# Tuning a minibinder against Immunity protein 10

The target was Immunity protein 10 from Gammaproteobacteria.

Target sequence: MNIQFSAKYYDSSAEDDVLTVGLADSEDDPKHFLILQRAEDVDEQDVELGQDTYYVEIGEPGMAGYGGIDDVLIAADKLIFSFSSATKWCKTIKTIEIEIAPQLGSIDDIEKSLREIFIDTPTTISRS

Starting binder sequence: MSELERRAFEAAKRIHRATRAEDVEEMQRAFREYSEAVRELSKEDSSYFFARLAYGREVDRELRQ

A model of the two together, with the target as the first chain:
């Protein structure tokens, strides 16, 4: 499955020791969204629960899990997330392509936030 | 905690349990219930949609039990 949507909402926050990055097709009741979360401070509890990496929510078809993103390509006008075929929770997802209009936010700020989410993970981030 | 918030939190716990069990069908069922509760919460405050309860420290605590 290859998913594509245009982002109309972007947010990046660090609240309650959790980094959150969200992209959605609407700021109210979105159908398509991608939400990434990561603990700023990973403890032994998080490791035991398999929460020592990023958490992912995909609005359509309605899926969530930990890890599973192989690479992110960052272009001036879009993001392309490529998913692992070996990760069971997201096995049916190949790519998510998100169009980014210039007024939505700085692509440099979005890149910075994504690098914080994926720090110390195998996920490869490339800027085109 | 409101009843709607409790529903969302319980559904979030189910998401994480299902994901650890590699039960994709249960994970998707739980995600649908979570999304429905979040949608209702966000009618009053749209930040609920992106604030998400699914990764919070209380979910971590409950999953250890």
């Amino acid at each position: 499955m290859n998913i594509q949507f245009s982002a109309k909402y972007y947010d990046s926050s660090a609240e309650d020791d959790v980094l959150t990055v969200g992209l959605a097709d609407s700021e109210d009741d979105p159908k398509h969204f991608l939400i990434l979360q990561r603990a700023e401070d990973v403890d032994e509890q998080d490791v035991e629960l398999g929460q020592d990496t990023y958490y992912v929510e995909i609005g359509e078809p309605g899926m969530a899990g930990y890890g599973g993103i192989d690479d992110v390509l960052i272009a001036a006008d879009k993001l392309i997330f490529s998913f692992s075929s070996a990760t069971k929770w997201c096995k049916t997802i190949k790519t998510i392509e998100i169009e980014i209009a210039p007024q939505l936010g700085s692509i440099d700020d979005i890149e910075k936030s994504l690098r914080e989410i994926f720090i110390d993970t195998p996920t490869t981030i490339s800027r085109s | 905690m409101s009843e709607l918030e409790r529903r969302a939190f319980e559904a979030a716990k189910r998401i994480h349990r299902a994901t650890r069990a590699e039960d994709v069908e249960e994970m998707q069922r739980a995600f649908r219930e979570y999304s429905e509760a979040v949608r209702e919460l966000s009618k009053e405050d749209s930040s609920y949609f992106f604030a998400r309860l699914a990764y919070g420290r209380e979910v971590d605590r409950e999953l250890r039990q």

All structures and binding effects here came from calculation, not from measurement.

## Design 1: F50R, R52M, G56V

Together, F50R, R52M and G56V outperformed the starting binder in silico. All sat in helix 3. Phe50 had rested against target Tyr9, Gly22, Ala24 and Ile35, whereas Arg50 formed a salt bridge with target Glu27. Met52 gave up arginine's salt bridge to target Glu57 but stayed against target Phe33 and Ile35. Where glycine had made no steady contact, Val56 met target Ile35, Gln37 and Tyr55, with a backbone hydrogen bond to Gln37.

Better coverage of this largely nonpolar surface may have helped, but the pose also shifted, and no mutation could be credited alone. This design became the template, the running best on which further mutations were made.

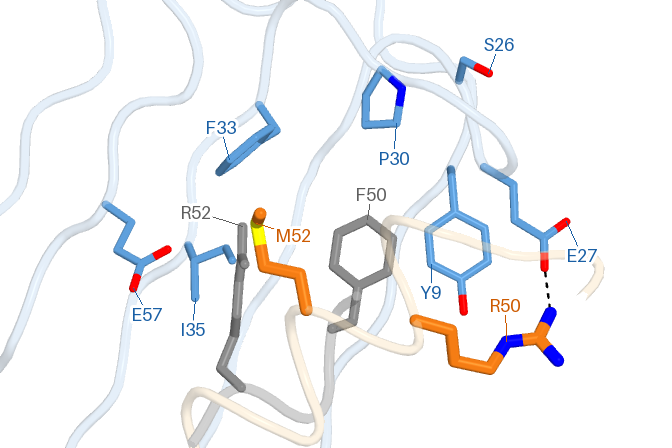
F50R and R52M near target Tyr9, Glu27, Phe33, Ile35 and Glu57, with old side chains gray, new ones orange and target residues blue. Here and below, any dashes link polar atoms that lie close in one sampled model; a bond that most other predictions lack is treated as absent in the text.

## Design 2: H16V, E22Q, V24W

The combination of H16V, E22Q and V24W was predicted to be very harmful. In the template, His16 in helix 1 lay against target Tyr55 and hydrogen-bonded to target Tyr66, loop residue Glu22 touched target Lys88, and Val24 in helix 2 grazed target Met63, Lys88 and Trp89. The mutant could not be placed reliably, leaving the cause unclear. The template stayed.

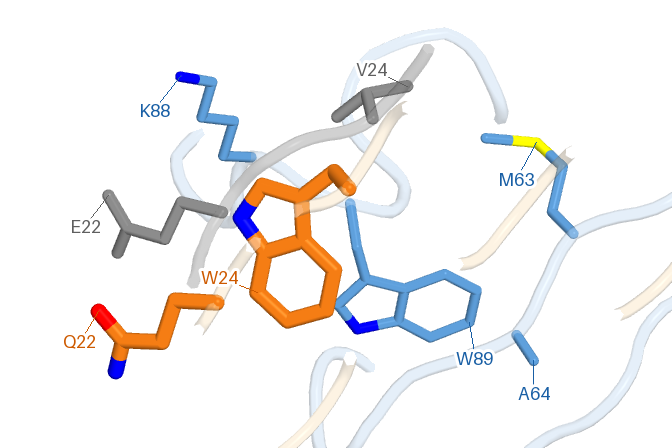
V24W and E22Q beside target Met63, Ala64, Lys88 and Trp89.

## Design 3: M27W

The calculation strongly disfavored M27W. Met27, in helix 2, had sat against target Met63 and Ala64, and tryptophan reached target Glu57 and Gly62 as well. However, binder Thr19 lost its hydrogen bond to the target Ala64 backbone, and binder Gln28 left target Met63. The bulky ring probably disturbed its neighbors' fit, so methionine was retained.

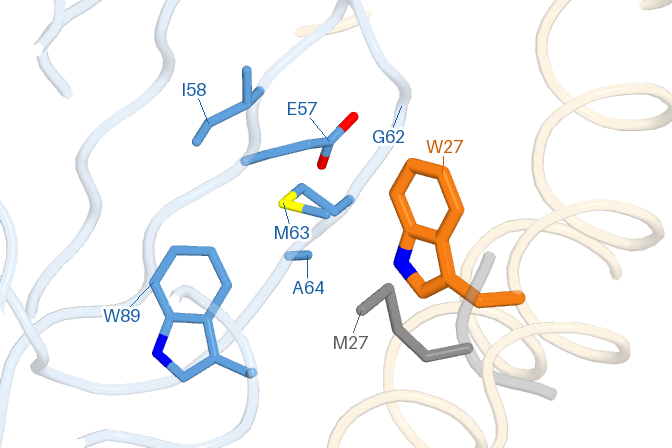
M27W among target Glu57, Gly62, Met63 and Ala64.

## Design 4: H16S, Y48M, R57G

With H16S, Y48M and R57G, the binder underperformed badly in silico and was set aside. Ser16 lost histidine's hold on target Tyr55 and Tyr66. In helix 3, Met48 still touched target Pro30 but lacked Tyr48's backbone hydrogen bond with target Asp28. Gly57 kept a backbone bond to target Gln37 while losing arginine's hydrogen bond to target Ser13. Any of these losses could have contributed.

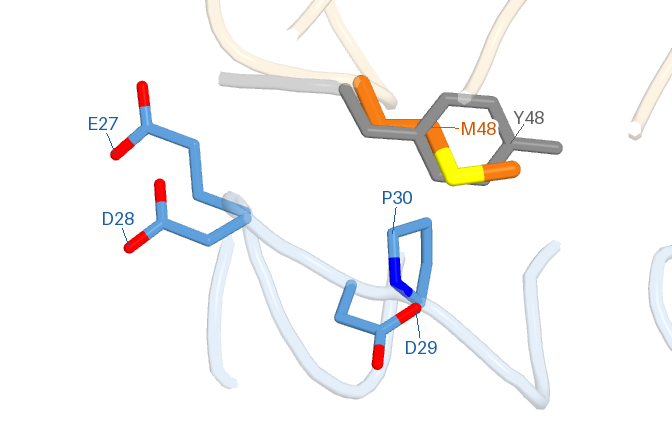
Y48M alongside target Glu27, Asp28, Asp29 and Pro30.

## Design 5: D45G

D45G was computed to be unfavorable and was dropped. Neither residue at this loop position contacted the target steadily, but nearby binder Ser47 lost its hydrogen bond to the target Glu27 backbone. Glycine may have loosened the loop leading into helix 3.

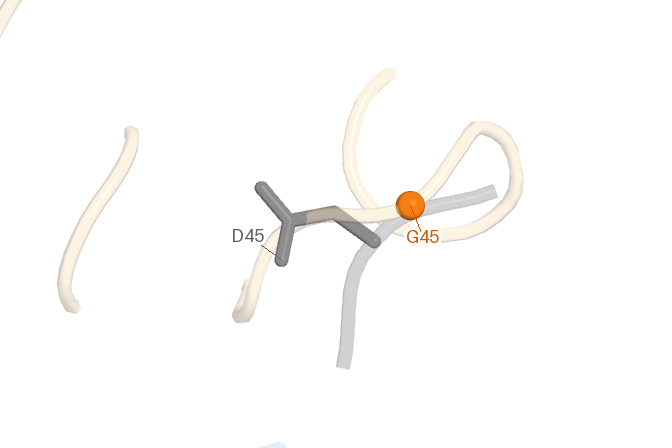
D45G in the binder loop, with no target residue close enough to draw.

## Design 6: R20K, S47R, D60E

R20K, S47R and D60E were jointly predicted to be deleterious. In helix 1, Lys20 stayed against target Tyr66 without arginine's hydrogen bond. Loop residue Arg47 replaced serine's bond to the target Glu27 backbone with a salt bridge to that residue. In helix 3, Glu60 kept aspartate's contact with target Gln37 and added target Val18. The lost hydrogen bonds perhaps outweighed the gains, and none of the mutations was kept.

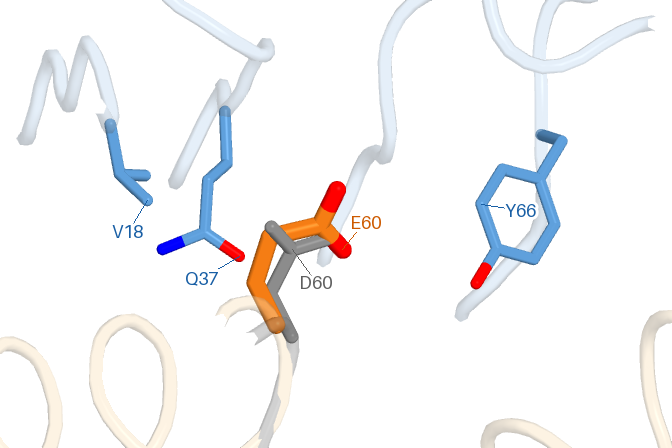
D60E near target Val18, Gln37 and Tyr66.

## Design 7: F31Y

F31Y was computed to be highly unfavorable. Phe31, in helix 2, had nestled among target Phe33, Glu57, Gly62, Met63 and Ala64, of which tyrosine retained only Glu57 and Gly62. The site apparently could not seat the ring as well with an added hydroxyl, and phenylalanine stayed.

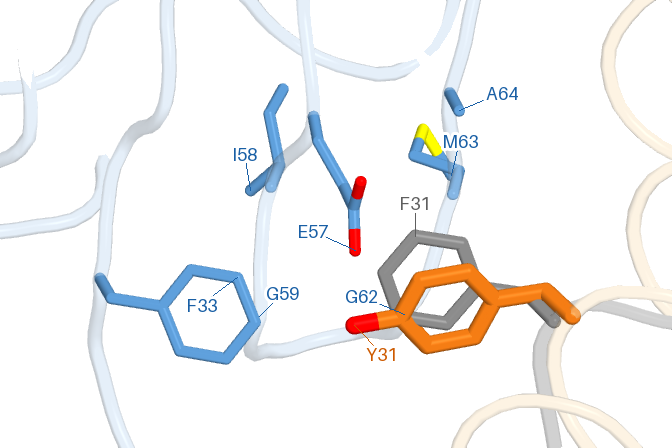
F31Y among target Phe33, Glu57, Gly62, Met63 and Ala64.

## Design 8: H16L, F31Y, Y48F

Combining H16L, F31Y and Y48F was strongly disfavored by the calculation. Leu16 still touched target Tyr55 and Tyr66 but lacked histidine's hydrogen bond. Tyr31 hydrogen-bonded to target Glu57, yet again missed target Phe33, Met63 and Ala64. Phe48 met target Pro30 and Phe33 but lost the backbone bond with target Asp28. Given design 7, F31Y might have been enough to explain the result. The template was unchanged.

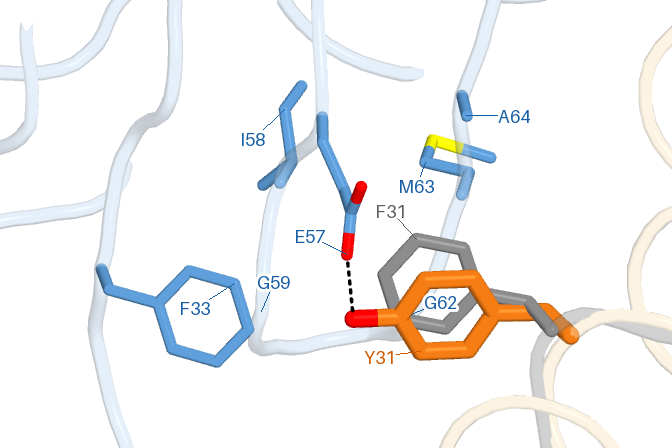
F31Y in the triple mutant, with target Phe33, Glu57 and Met63.

## Design 9: E22D

E22D was predicted to be neutral. The shorter acid touched target Lys88 just as glutamate had, suggesting that reach mattered little at this loop position. The template kept Glu22.

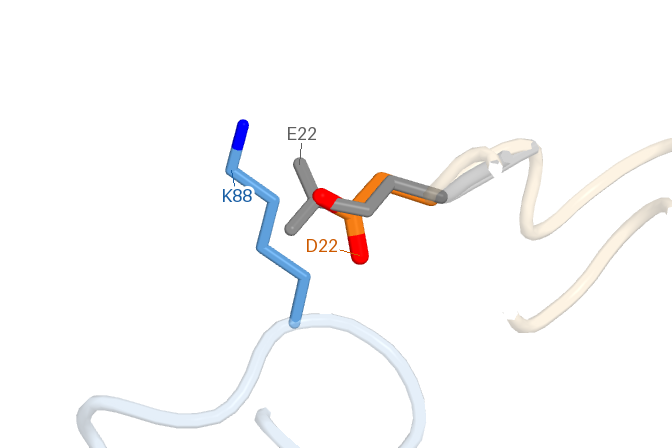
E22D next to target Lys88.

## Design 10: Y34F

The calculation favored Y34F, which entered the template. This helix 2 residue only brushed target Glu57, with or without its hydroxyl. Elsewhere, binder Arg50 settled against target Glu27, while packing was lost between binder Met52 and target Ile35 and between binder Val56 and target Gln37. These contacts did not explain the gain.

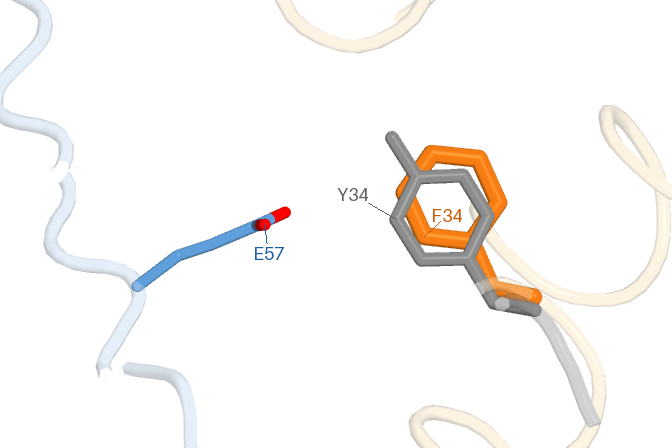
Y34F near target Glu57.

## Design 11: V24I, M27S, M52Y

The design carrying V24I, M27S and M52Y underperformed the new template in silico and was discarded. Ile24 lost valine's contact with target Lys88, and Ser27 merely skimmed target Gly62 and Ala64. Tyr52 kept methionine's contact with target Phe33, adding target Ile35 and a hydrogen bond to target Glu57. Losing Met27's nonpolar contact with target Met63 was a plausible cost, though it was not isolated.

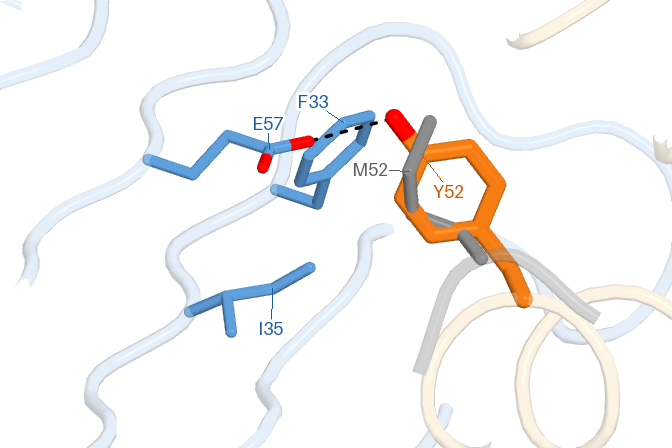
M52Y beside target Phe33, Ile35 and Glu57.

## Design 12: L53G

L53G was predicted to be severely deleterious. Leu53, in helix 3, had lain against target Asp11 and Ile35, whereas glycine scarcely reached target Val18 and Gln37. Binder Tyr48 and Phe49 also lost their backbone hydrogen bonds with target Asp28 and Glu27. Leucine, which was retained, probably helped seat the whole start of the helix.

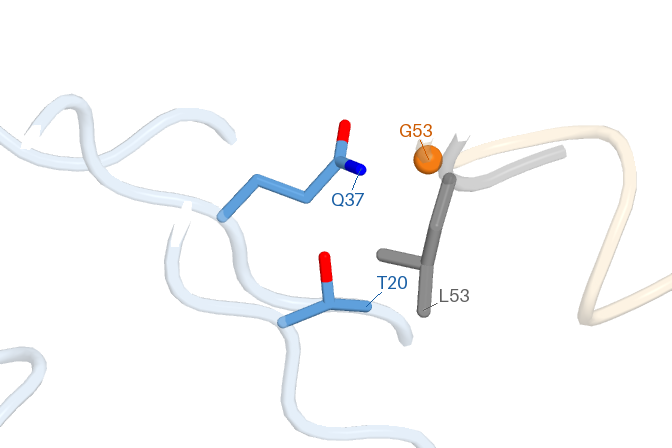
L53G near target Thr20 and Gln37, with the old binder laid onto the new pose.

## Design 13: T19N

T19N was predicted to be harmless, though no improvement. Like threonine, asparagine at this helix 1 position hydrogen-bonded to the target Ala64 backbone and touched target Tyr66, although contact with target Gly65 lapsed. Either small polar side chain seemed able to do the job, and Thr19 stayed.

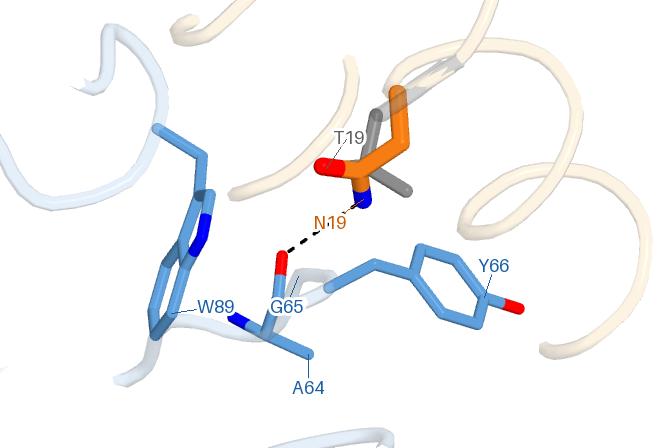
T19N beside target Ala64, Gly65 and Tyr66.

## Design 14: F49E

F49E was heavily disfavored by the calculation and was not kept. Phe49, in helix 3, had covered a broad patch including target Tyr9, Ala24, Pro30, Phe33 and Ile35. The mutant gave no dependable binding geometry. Burying a charge on that nonpolar surface, close to acidic target Glu27, was probably too costly.

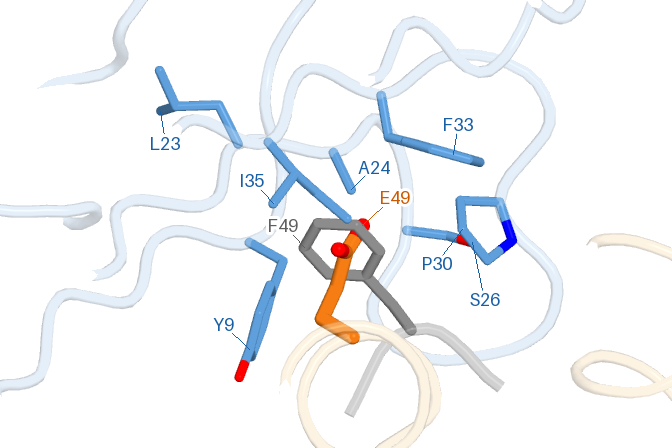
F49E among target Tyr9, Ala24, Pro30, Phe33 and Ile35.

## Design 15: H16F, R39Q, Y48Q

As a set, H16F, R39Q and Y48Q were computed to be very unfavorable. Phe16 kept target Tyr55 but lost target Tyr66, hydrogen bond included. In helix 2, Gln39 gave up arginine's salt bridge with target Asp29. Gln48 stayed on target Pro30, while its backbone bond moved from target Asp28 to Glu27. The lost polar pairings were likely contributors, and the template stood.

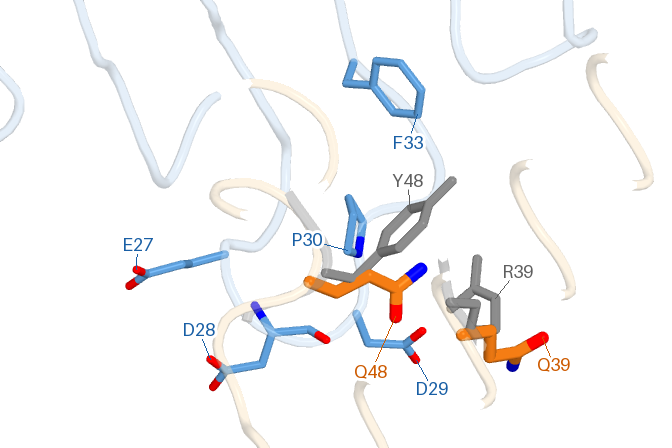
Y48Q and R39Q near target Glu27, Asp28, Asp29 and Pro30.

## Design 16: R57T

R57T was predicted to be harmful. In this template, Arg57 lay along target Glu15 and Val18 and formed a salt bridge with the glutamate. Threonine made only glancing contacts, presumably lacking both the length and the charge for this acidic edge. Arginine remained.

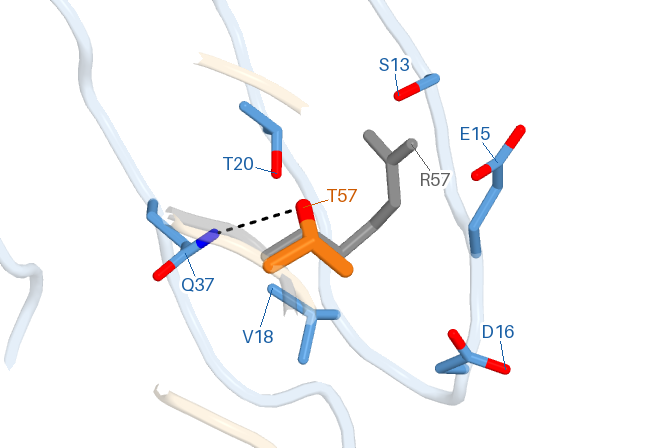
R57T facing target Glu15, Asp16, Val18 and Gln37.

## Design 17: S47V

S47V underperformed by a wide margin in silico and was dropped. Ser47 had only lightly touched target Glu27 and Asp28 in this template. Valine pressed against that glutamate, while binder Arg50 lost its packing there. A branched, nonpolar group may have suited the acidic loop poorly, although the contacts hardly explained so large an effect.

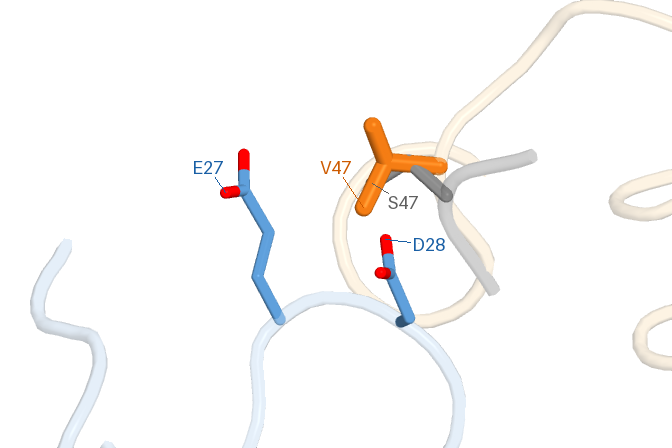
S47V beside target Glu27 and Asp28.

## Design 18: I15V, E22L, F31W

The calculation sharply disfavored I15V, E22L and F31W together, and none was retained. Ile15, in helix 1, had grazed target Tyr55 and Ala64, Glu22 had touched target Lys88, and Phe31 had filled the site between target Phe33 and Met63. No trustworthy pose emerged. Since even tyrosine had fared poorly at position 31, tryptophan was a natural but unproven suspect.

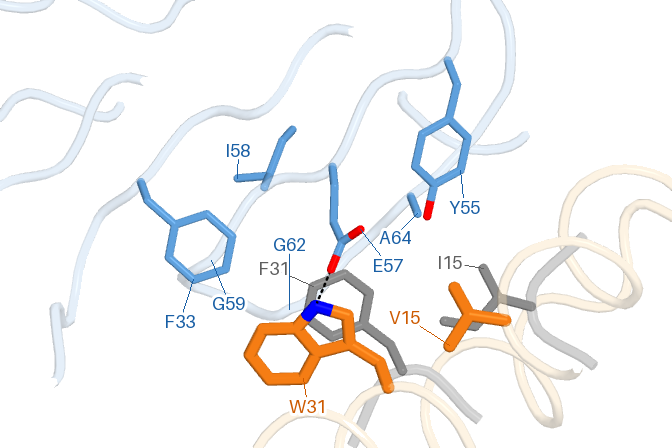
F31W and I15V near target Phe33, Tyr55, Glu57 and Ala64.

## Design 19: F49M

F49M was predicted to be beneficial and was adopted. Methionine gave up phenylalanine's contacts with target Gly22 and Leu23 but kept target Tyr9, Ala24, Pro30, Phe33 and Ile35, plus the backbone bond with target Glu27. Binder Tyr48 switched its own backbone bond from target Asp28 to Glu27. Unlike glutamate, methionine kept the site nonpolar, and its flexibility may have eased the fit.

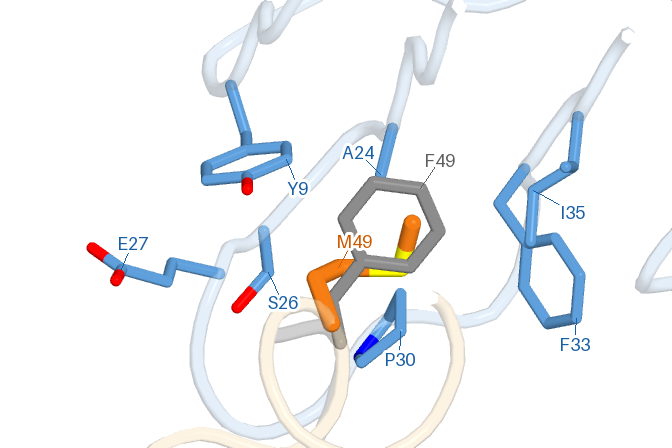
F49M among target Tyr9, Ala24, Glu27, Pro30, Phe33 and Ile35.

## The best design and what the predictions favored

Design 19 was the best overall. Carrying Y34F, F49M, F50R, R52M and G56V, it far outperformed the starting binder in silico and had a confidently modelled interface.

Final binder sequence: MSELERRAFEAAKRIHRATRAEDVEEMQRAFREFSEAVRELSKEDSSYMRAMLAYVREVDRELRQ

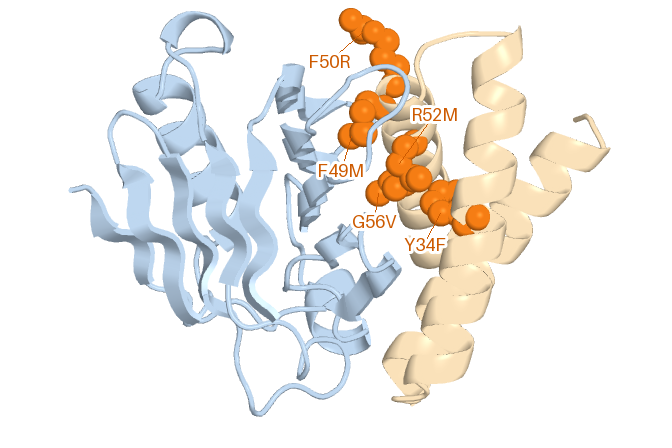
The final complex, with the target pale blue, the binder pale orange and side chains that differ from the start as orange spheres.

The predictions favored a nonpolar helix 3 face over target Tyr9, Phe33, Ile35 and Tyr55, built from binder Met49, Met52, Leu53 and Val56, although Met52 and Val56 arrived only in combination. In helix 2, they preferred Met27 and Phe31 against target Met63 and Ala64, and Phe34 for unclear reasons.

Around that core, the favored binder paired Arg39, Arg50 and Arg57 with target Asp29, Glu27 and Glu15, and bonded the backbone of residues 48 and 49 to the target's acidic loop. It also had a small hydrogen-bonding residue at 19 and His16 against target Tyr66, though histidine was never replaced alone.

The calculations argued against charge at binder position 49, bulkier rings at 27 or 31, glycine at 45 or 53, valine at 47 and a short, uncharged side chain at 57.